The target was a sulfotransferase family protein from an unclassified Alcanivorax.

Target sequence: MIFIHVPKNAGRSIYKSVFGEDGRHIQLKRYCLYDKGSVNSFYKFAVVRDPVDRFVSAFNGLKGSANSDGDYDKFVRRYIDPFSDVVDFLEWMMESDKNTRMVLKWVHFYPQYKWVSLYGRGVSVDKILKFEKLAEDWPLFAKENGFSPELSFVGKGRKAAEKITKEHVEFIRSIYRKDCDLFSY

Starting minibinder: MEEKIETIIVNGKETTVKFKAIPLKGGRVFVFFKYDDDGEEVEDPAIKLFIKLQKELLKKLKQ

Here is the predicted structure of the unmutated complex.
């Protein structure tokens, strides 16, 4: 069984609770490059999240987090830190499709369905869990598969006050429309 | 929990790959791997090693 660790969807909590440490973000298609037949036979699951909540969490988690000179830190300083809040960031994205496309290429904003999809086949994991239902569904999933049902949430107290308008919500849902449609958000 | 630490060489540089596995019902395993963050060049060899180790473990559990 492989966990597809989609960014911002409690994957750190899952890896820490099960294995005692955090893991890597690897797209399903990356596994399939090397042995598609074997990877297709492996049981795979992922966690998905409301695209609006995931977007806001990604911005707030990145804001002010640059502490070095790597590609992560360059992205944060260039495209996150210049904005006072998520509203200003959204307004800048709404000004240009080029701005939006650039942001969506970044790992924390990359559409969730692309993490769990194969070209020409769509979503290709065996189980999708919803972030919003993990407290109820994770113990059942663990029991069904025969591993520990414990899940210790990490970073749960980091929610920022929501300032976004209905127009901002509609914009986020439009840029993540496939995620909304495929995962019933 | 089974744990393995492997060293691979990518472009003359050593990197560490950690593999962990927890037994599941029906002779399955829940697997984890982690590699040092040396960029995309390391990721591909690490994924190849992970798939190999998972296949080997699944064969042993069928015996």
């Amino acid at each position: 069984m492989i966990f597809i660790h989609v960014p911002k969807n409690a994957g750190r909590s899952i890896y820490k609770s099960v294995f005692g440490e955090d893991g890597r973000h690897i797209q399903l298609k990356r596994y399939c490059l090397y042995d598609k037949g074997s990877v297709n036979s492996f049981y795979k699951f992922a966690v998905v999240r409301d695209p609006v909540d995931r977007f806001v969490s990604a911005f707030n988690g990145l804001k002010g987090s640059a502490n070095s000179d790597g590609d992560y830190d360059k992205f944060v300083r260039r495209y996150i830190d210049p904005f006072s809040d998520v509203v200003d960031f959204l307004e800048w994205m709404m000004e240009s499709d080029k701005n939006t496309r650039m942001v969506l290429k970044w790992v924390h904003f990359y559409p969730q369905y692309k993490w769990v999809s194969l070209y020409g086949r769509g979503v290709s994991v065996d189980k999708i869990l919803k972030f919003e239902k993990l407290a109820e569904d994770w113990p059942l999933f663990a029991k069904e598969n025969g591993f520990s049902p414990e899940l210790s949430f990490v970073g749960k107290g980091r929610k920022a006050a929501e300032k976004i308008t209905k127009e901002h919500v509609e914009f986020i849902r439009s840029i993540y429309r496939k995620d909304c449609d495929l995962f019933s958000y | 929990m089974e744990e393995k630490i492997e060293t691979i060489i990518v472009n003359g540089k050593e990197t560490t790959v950690k593999f962990k596995a927890i037994p599941l019902k029906g002779g399955r395993v829940f697997v984890f791997f982690k590699y040092d963050d040396d960029g995309e060049e390391v990721e591909d060899p690490a994924i190849k090693l992970f798939i190999k180790l998972q296949k080997e473990l699944l064969k042993k559990l069928k015996q």

All structures and binding effects here were predicted by computer rather than measured in a lab.

## Design 1

Computationally, the binder carrying leucine 24 to lysine, phenylalanine 30 to tyrosine, phenylalanine 32 to glutamine and aspartate 37 to glutamate bound far worse than the parent sequence (the best so far), which was kept. No reliable complex emerged. Binder strand residues Leu24, Phe30 and Phe32 had covered a greasy target patch including Met1, Phe19 and Phe147, so added polarity plausibly hurt.

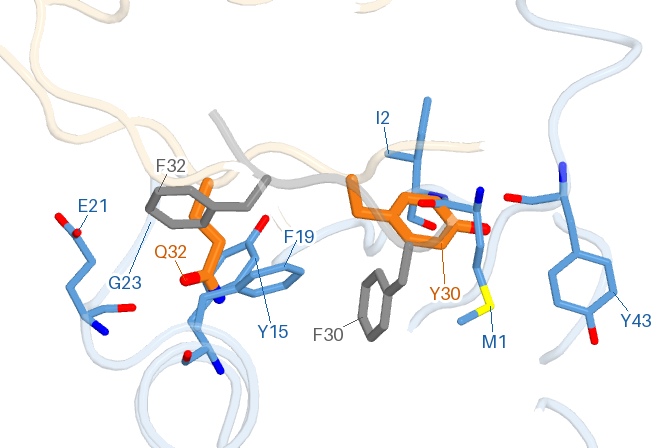
Phenylalanine 30 to tyrosine and phenylalanine 32 to glutamine, overlaid on the parent pose, with old side chains gray, new ones orange and target residues, including Met1, Tyr15 and Phe19, blue. These views use one predicted model apiece and draw its polar contacts as dashes; the description keeps to bonds found in a majority of the models.

## Design 2

With phenylalanine 30 to leucine and phenylalanine 32 to tyrosine installed, predicted binding was far inferior, with no dependable pose. Binder Phe30 had nestled among target Met1, Phe3, Val18, Phe19, Phe45 and Phe147. Leucine may have underfilled that pocket, though the tyrosine could also have contributed.

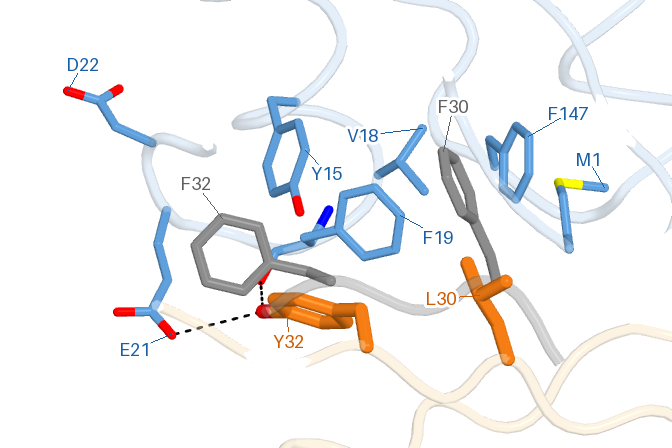
Phenylalanine 30 to leucine and phenylalanine 32 to tyrosine, near target Val18, Phe19 and Glu21.

## Design 3

When lysine 20 to tyrosine and lysine 48 to isoleucine were introduced, modelled binding weakened sharply and placement became uncertain. Binder Lys20, on a strand, had hydrogen-bonded to target Phe19's backbone and salt-bridged Glu21, a charge pairing tyrosine cannot offer. The binder's helical Lys48 had leaned on target Tyr34.

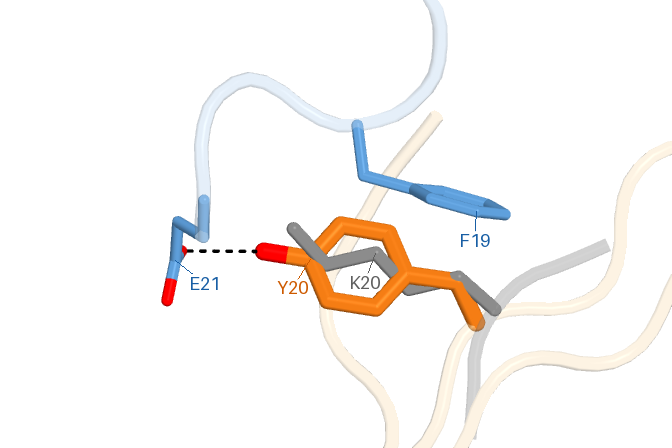
Lysine 20 to tyrosine, beside target Phe19 and Glu21.

## Design 4

Glutamate 40 to aspartate and isoleucine 47 to tyrosine: predicted binding went far down, without a credible pose. On the binder helix, Glu40 had only grazed target Arg30, whereas Ile47 had fitted against target Ile26, Tyr31 and Tyr34. Crowding by the new ring seemed the likelier problem.

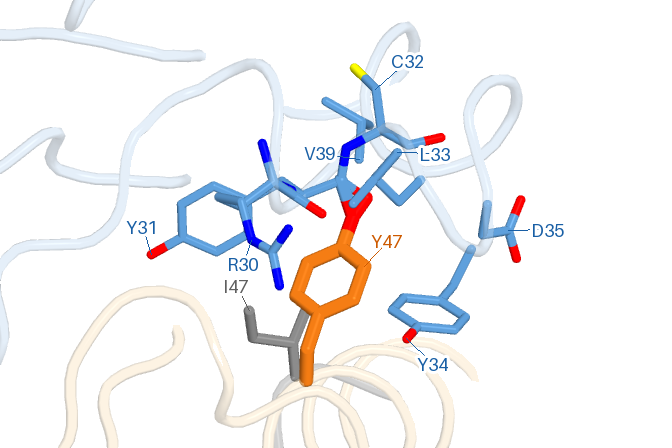
Isoleucine 47 to tyrosine, near target Arg30, Tyr31 and Tyr34.

## Design 5

Following lysine 18 to alanine, lysine 20 to alanine, phenylalanine 30 to tyrosine and tyrosine 35 to phenylalanine, the binder was expected to bind far less tightly. Its position was unresolved. Both lysines had paired with target Glu21, and binder Tyr35 had touched target Arg24. Losing those charges, or burying a hydroxyl at binder position 30, could have been costly.

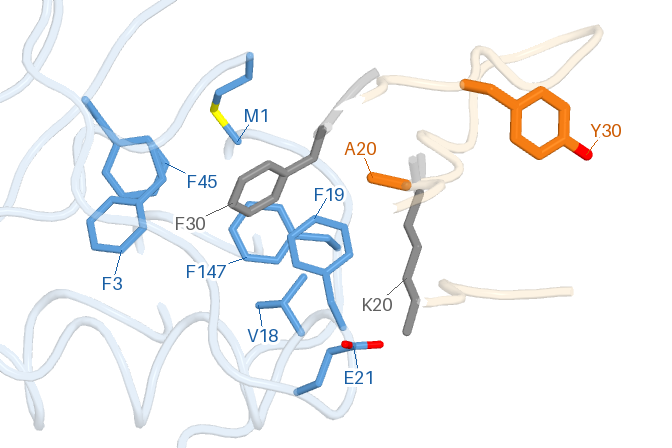
Phenylalanine 30 to tyrosine and lysine 20 to alanine, overlaid on the parent pose near target Phe19, Glu21 and Phe147.

## Design 6

Here's what leucine 24 to alanine and lysine 55 to arginine did: they greatly lowered predicted affinity, leaving no trustworthy complex. Binder Leu24 had contacted target Met1, Asn145 and Phe147, while helical Lys55 had salt-bridged target Asp35. Alanine removed bulk and arginine reshaped the charged tip, but their effects could not be separated.

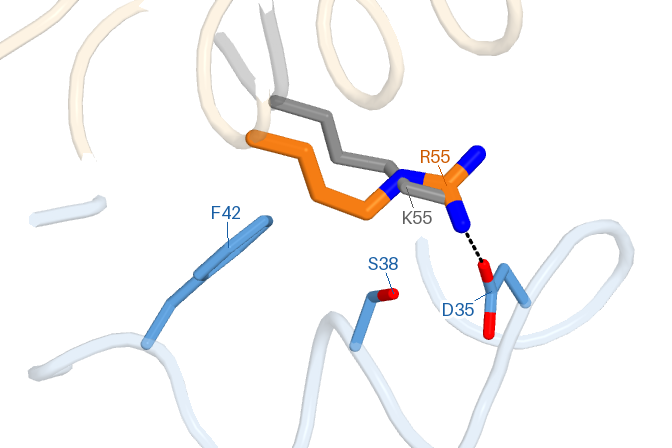
Lysine 55 to arginine, near target Asp35, Ser38 and Phe42.

## Design 7

Computationally, the binder carrying aspartate 37 to glutamine and glutamate 43 to lysine bound worse than the parent sequence, which still stood. Binder Asp37, in a loop, and helical Glu43 had salt-bridged target Arg24 and Arg30, respectively. The glutamine merely brushed Arg24 and the lysine found no lasting partner, suggesting that these arginines favored acidic neighbors.

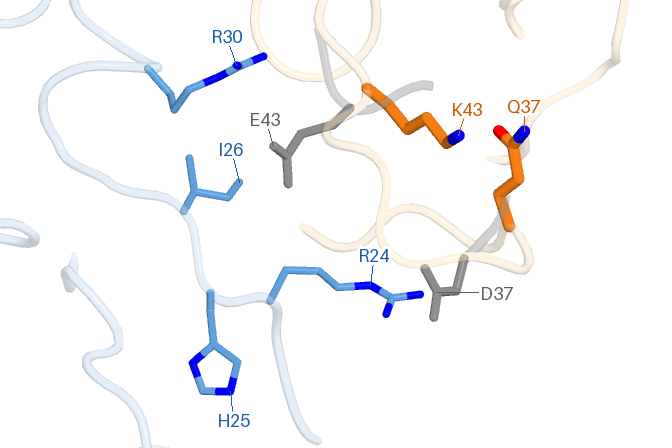
Glutamate 43 to lysine and aspartate 37 to glutamine, near target Arg24 and Arg30.

## Design 8

With phenylalanine 32 to asparagine and glutamine 54 to isoleucine installed, predicted binding was superior, and this became the parent sequence. Binder Asn32 retained the ring's contacts with target Tyr15 and Phe19 and hydrogen-bonded to Asp22's backbone, so a small amide apparently suited this partly polar rim. On the helix, Ile54 kept target Phe42 and added hydrophobic contact with Ile2. Either mutation could have driven the gain, which came despite binder Lys34 and Glu43 losing salt bridges.

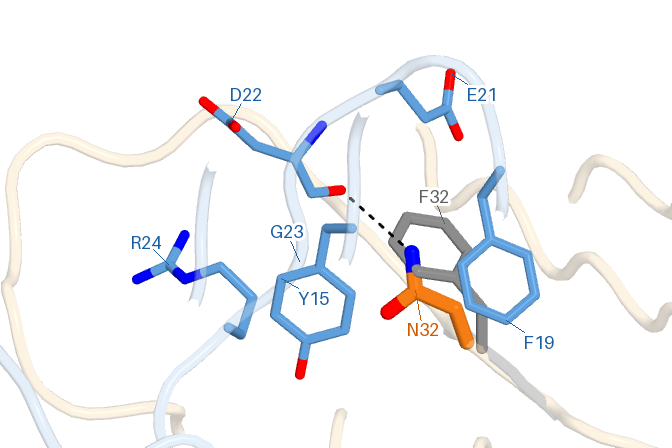
Phenylalanine 32 to asparagine, near target Tyr15, Phe19 and Asp22.

## Design 9

When leucine 24 to alanine and leucine 58 to glutamate were introduced, modelled binding improved, and both were carried forward. Binder Ala24 retained only target Phe147. Near the helix end, Glu58 traded packing against target Phe42 for a hydrogen bond to Met1's backbone, while binder Arg28 settled against target Met1 and Tyr43. Alanine's acceptance here cast suspicion on the arginine in design 6, although the parent sequence differed.

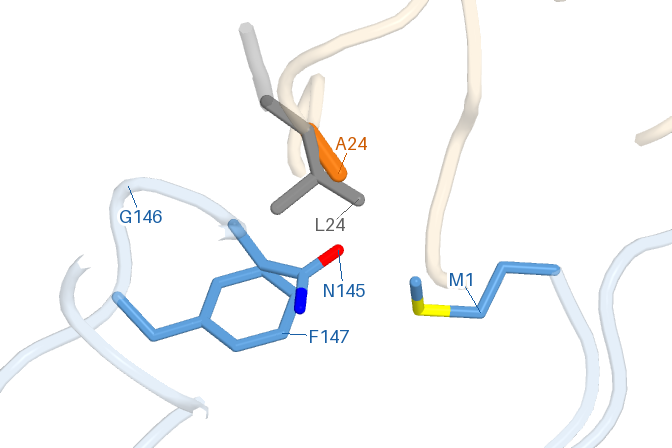
Leucine 24 to alanine, near target Met1, Asn145 and Phe147.

## Design 10

Lysine 18 to arginine, isoleucine 22 to valine, valine 29 to alanine and tyrosine 35 to isoleucine: predicted binding went up, giving a new parent sequence. These strand mutations did not explain the gain directly. Binder Val22 still touched target Val18, Phe19 and Phe147, Ala29 kept the backbone hydrogen bond to target Met1, and positions 18 and 35 remained marginal. Elsewhere, binder Asp38 and Glu43 replaced Asp37 as partners of target Arg24, which may have helped.

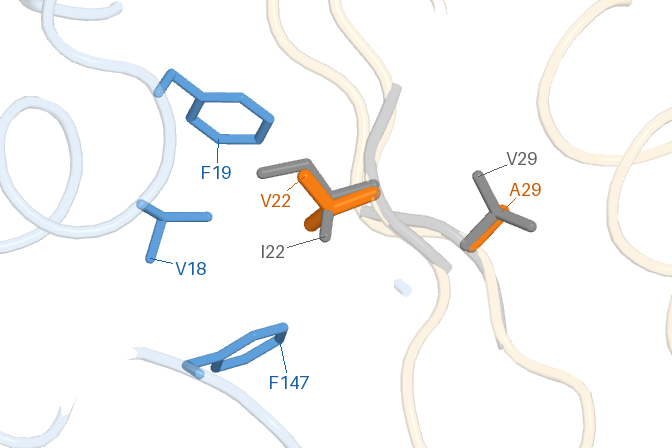
Isoleucine 22 to valine and valine 29 to alanine, with target Val18, Phe19 and Phe147.

## Design 11

Following alanine 21 to serine, lysine 34 to valine, phenylalanine 50 to histidine and lysine 55 to glutamate, expected binding was far weaker, with no convincing pose. Binder Ala21 had been peripheral, Lys34 had touched target Glu21, and Phe50 had lain against target Ile2 and Tyr31. Reversing binder Lys55's charge beside target Asp35 plausibly turned attraction into repulsion.

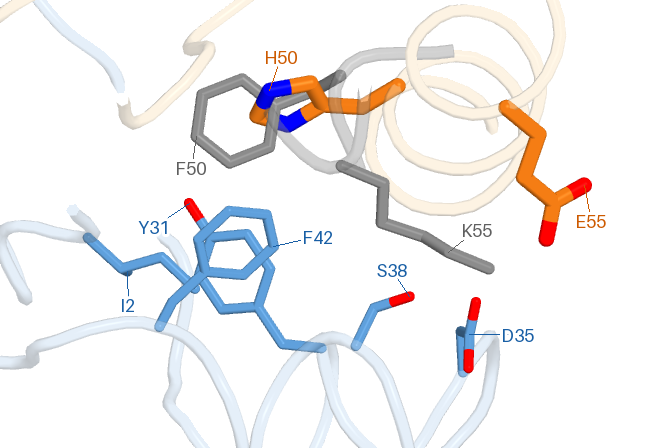
Phenylalanine 50 to histidine and lysine 55 to glutamate, near target Ile2, Tyr31 and Asp35.

## Design 12

Here's what phenylalanine 30 to lysine and isoleucine 51 to tyrosine did: they sharply lowered predicted affinity and left docking uncertain. Lysine probably brought a charge into the hydrophobic pocket. Tyrosine may have overfilled the space where the binder's helical Ile51 had met target Tyr31, Asp35, Val39 and Phe42.

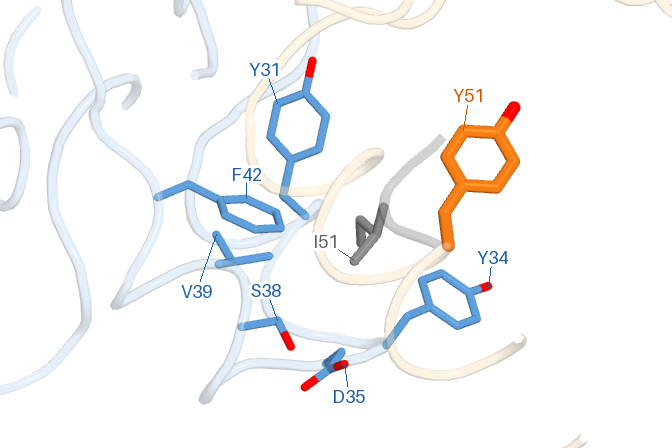
Isoleucine 51 to tyrosine, overlaid on the parent pose near target Tyr31, Val39 and Phe42.

## Design 13

Computationally, the binder carrying isoleucine 5 to leucine, lysine 34 to threonine, aspartate 38 to asparagine and phenylalanine 50 to glutamine bound comparably to the parent sequence, which was retained. Binder position 5 stayed off the interface, Thr34 still touched target Glu21, and Asn38 lost the bridge to target Arg24. Binder Gln50 gave up target Ile2 but hydrogen-bonded to Tyr31, perhaps compensating.

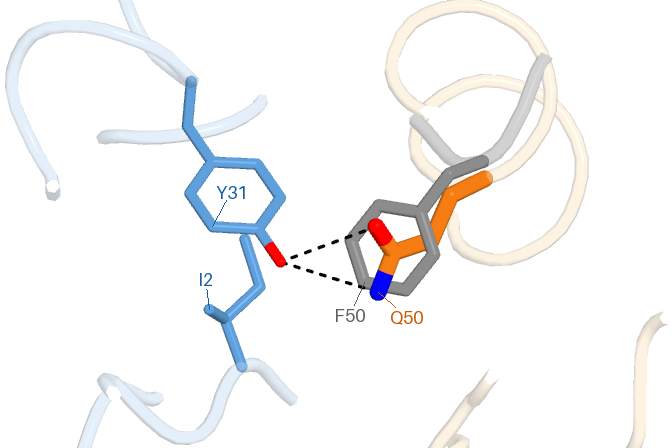
Phenylalanine 50 to glutamine, beside target Ile2 and Tyr31.

## Design 14

With phenylalanine 30 to methionine, phenylalanine 33 to arginine, phenylalanine 50 to leucine and isoleucine 51 to leucine installed, predicted binding was far inferior and no pose was dependable. Binder Phe33 had rested on target Arg24 and Ile26, where another arginine risked repulsion. The other mutations preserved hydrophobicity but may have spoiled the fit.

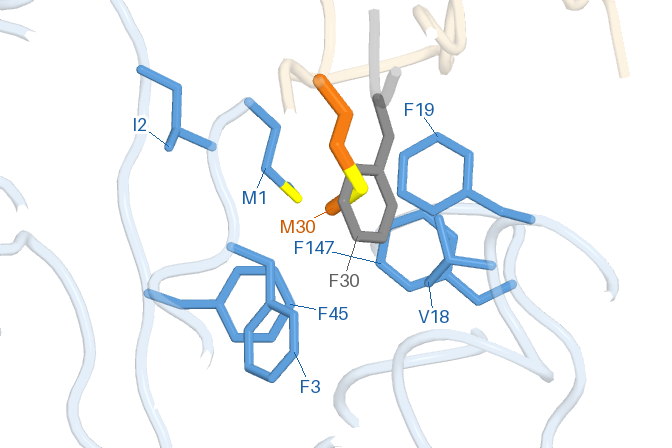
Phenylalanine 30 to methionine, among target Phe3, Phe19, Phe45 and Phe147.

## Design 15

When alanine 24 to glutamine, alanine 29 to phenylalanine, isoleucine 51 to phenylalanine and lysine 55 to threonine were introduced, modelled binding weakened drastically, without a reliable complex. Both alanines had adjoined target Met1. Extra bulk there or at binder position 51 could have interfered, and threonine could not reproduce the salt bridge to target Asp35.

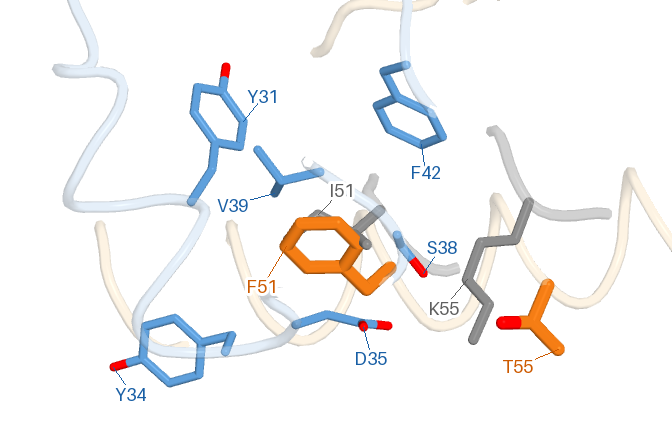
Isoleucine 51 to phenylalanine and lysine 55 to threonine, near target Asp35, Ser38 and Phe42.

## Design 16

Valine 22 to glutamine, phenylalanine 30 to glycine, isoleucine 35 to phenylalanine and glutamate 43 to aspartate: predicted binding went far down, with placement unresolved. Glycine presumably emptied the pocket, while glutamine put a polar group against target Val18 and Phe19. Binder Ile35 had hardly reached the target, but Glu43 had bridged target Arg24 and Arg30.

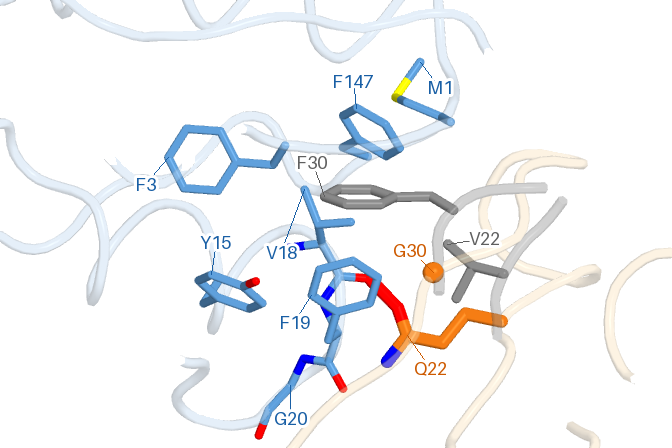
Phenylalanine 30 to glycine and valine 22 to glutamine, near target Val18, Phe19 and Phe147.

## Design 17

Following lysine 20 to glutamate, alanine 24 to glutamate, glutamate 43 to aspartate and glutamate 58 to aspartate, the binder was expected to bind far less tightly. No credible pose emerged. The new glutamates would have faced the target's acidic Glu21 and hydrophobic Phe147, respectively. The shorter aspartates may have fallen short of the target's arginines and Met1 backbone.

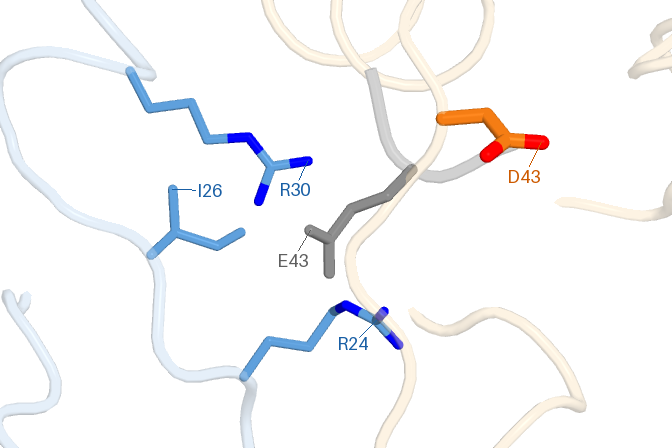
Glutamate 43 to aspartate, overlaid on the parent pose near target Arg24, Ile26 and Arg30.

## Design 18

Here's what proline 23 to serine, lysine 34 to proline, isoleucine 51 to asparagine and isoleucine 54 to threonine did: they greatly lowered predicted affinity, leaving the pose uncertain. Binder Pro23 had only skimmed the target. Proline at 34 may have distorted its strand, and replacing both isoleucines probably weakened hydrophobic packing around target Phe42.

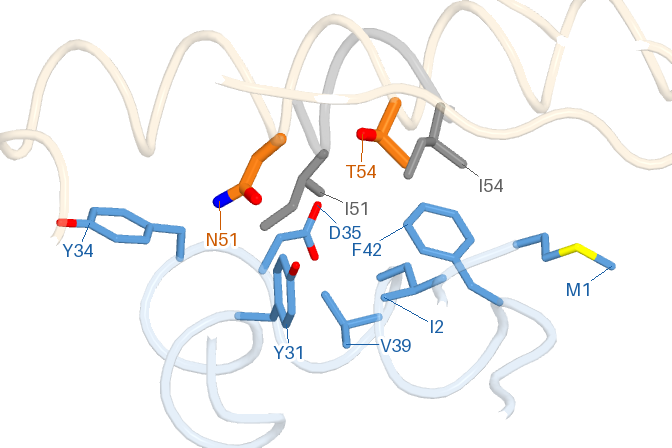
Isoleucine 51 to asparagine and isoleucine 54 to threonine, overlaid on the parent pose near target Ile2, Val39 and Phe42.

## What the target wanted

Design 10, which included the mutations from designs 8 and 9, was best overall, with a confidently modelled interface and far better predicted binding than the start.

Final sequence: MEEKIETIIVNGKETTVRFKAVPAKGGRAFVNFKIDDDGEEVEDPAIKLFIKLIKELEKKLKQ

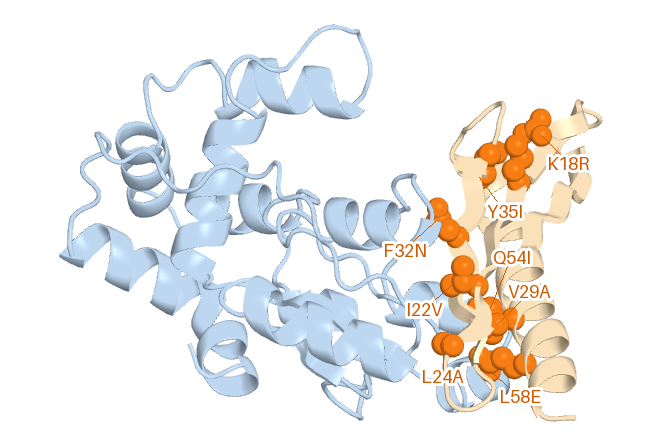
The final complex, with the target pale blue, the binder pale orange and side chains differing from the start as orange spheres.

On the binder strands, the predictions favored Phe30 in the target's aromatic pocket, compact hydrophobic residues at 22 and 24, Asn32 at the rim, and backbone pairing from position 29 to target Met1. On the helix, they favored isoleucines at 47, 51 and 54 along the target surface spanning Tyr31, Tyr34 and Phe42, plus Glu58 reaching Met1's backbone. Binder position 50 tolerated glutamine.

They also favored complementary charges: binder Lys20 opposite target Glu21, Lys55 opposite Asp35, and acids, including Glu43 and Asp44, facing the target's Arg24 and Arg30.

The predictions argued against reversing those charges, putting rings at binder positions 47 or 51, or replacing Phe30, Ile51 or Lys55. Because mutations always came in groups, each of these preferences remained an inference.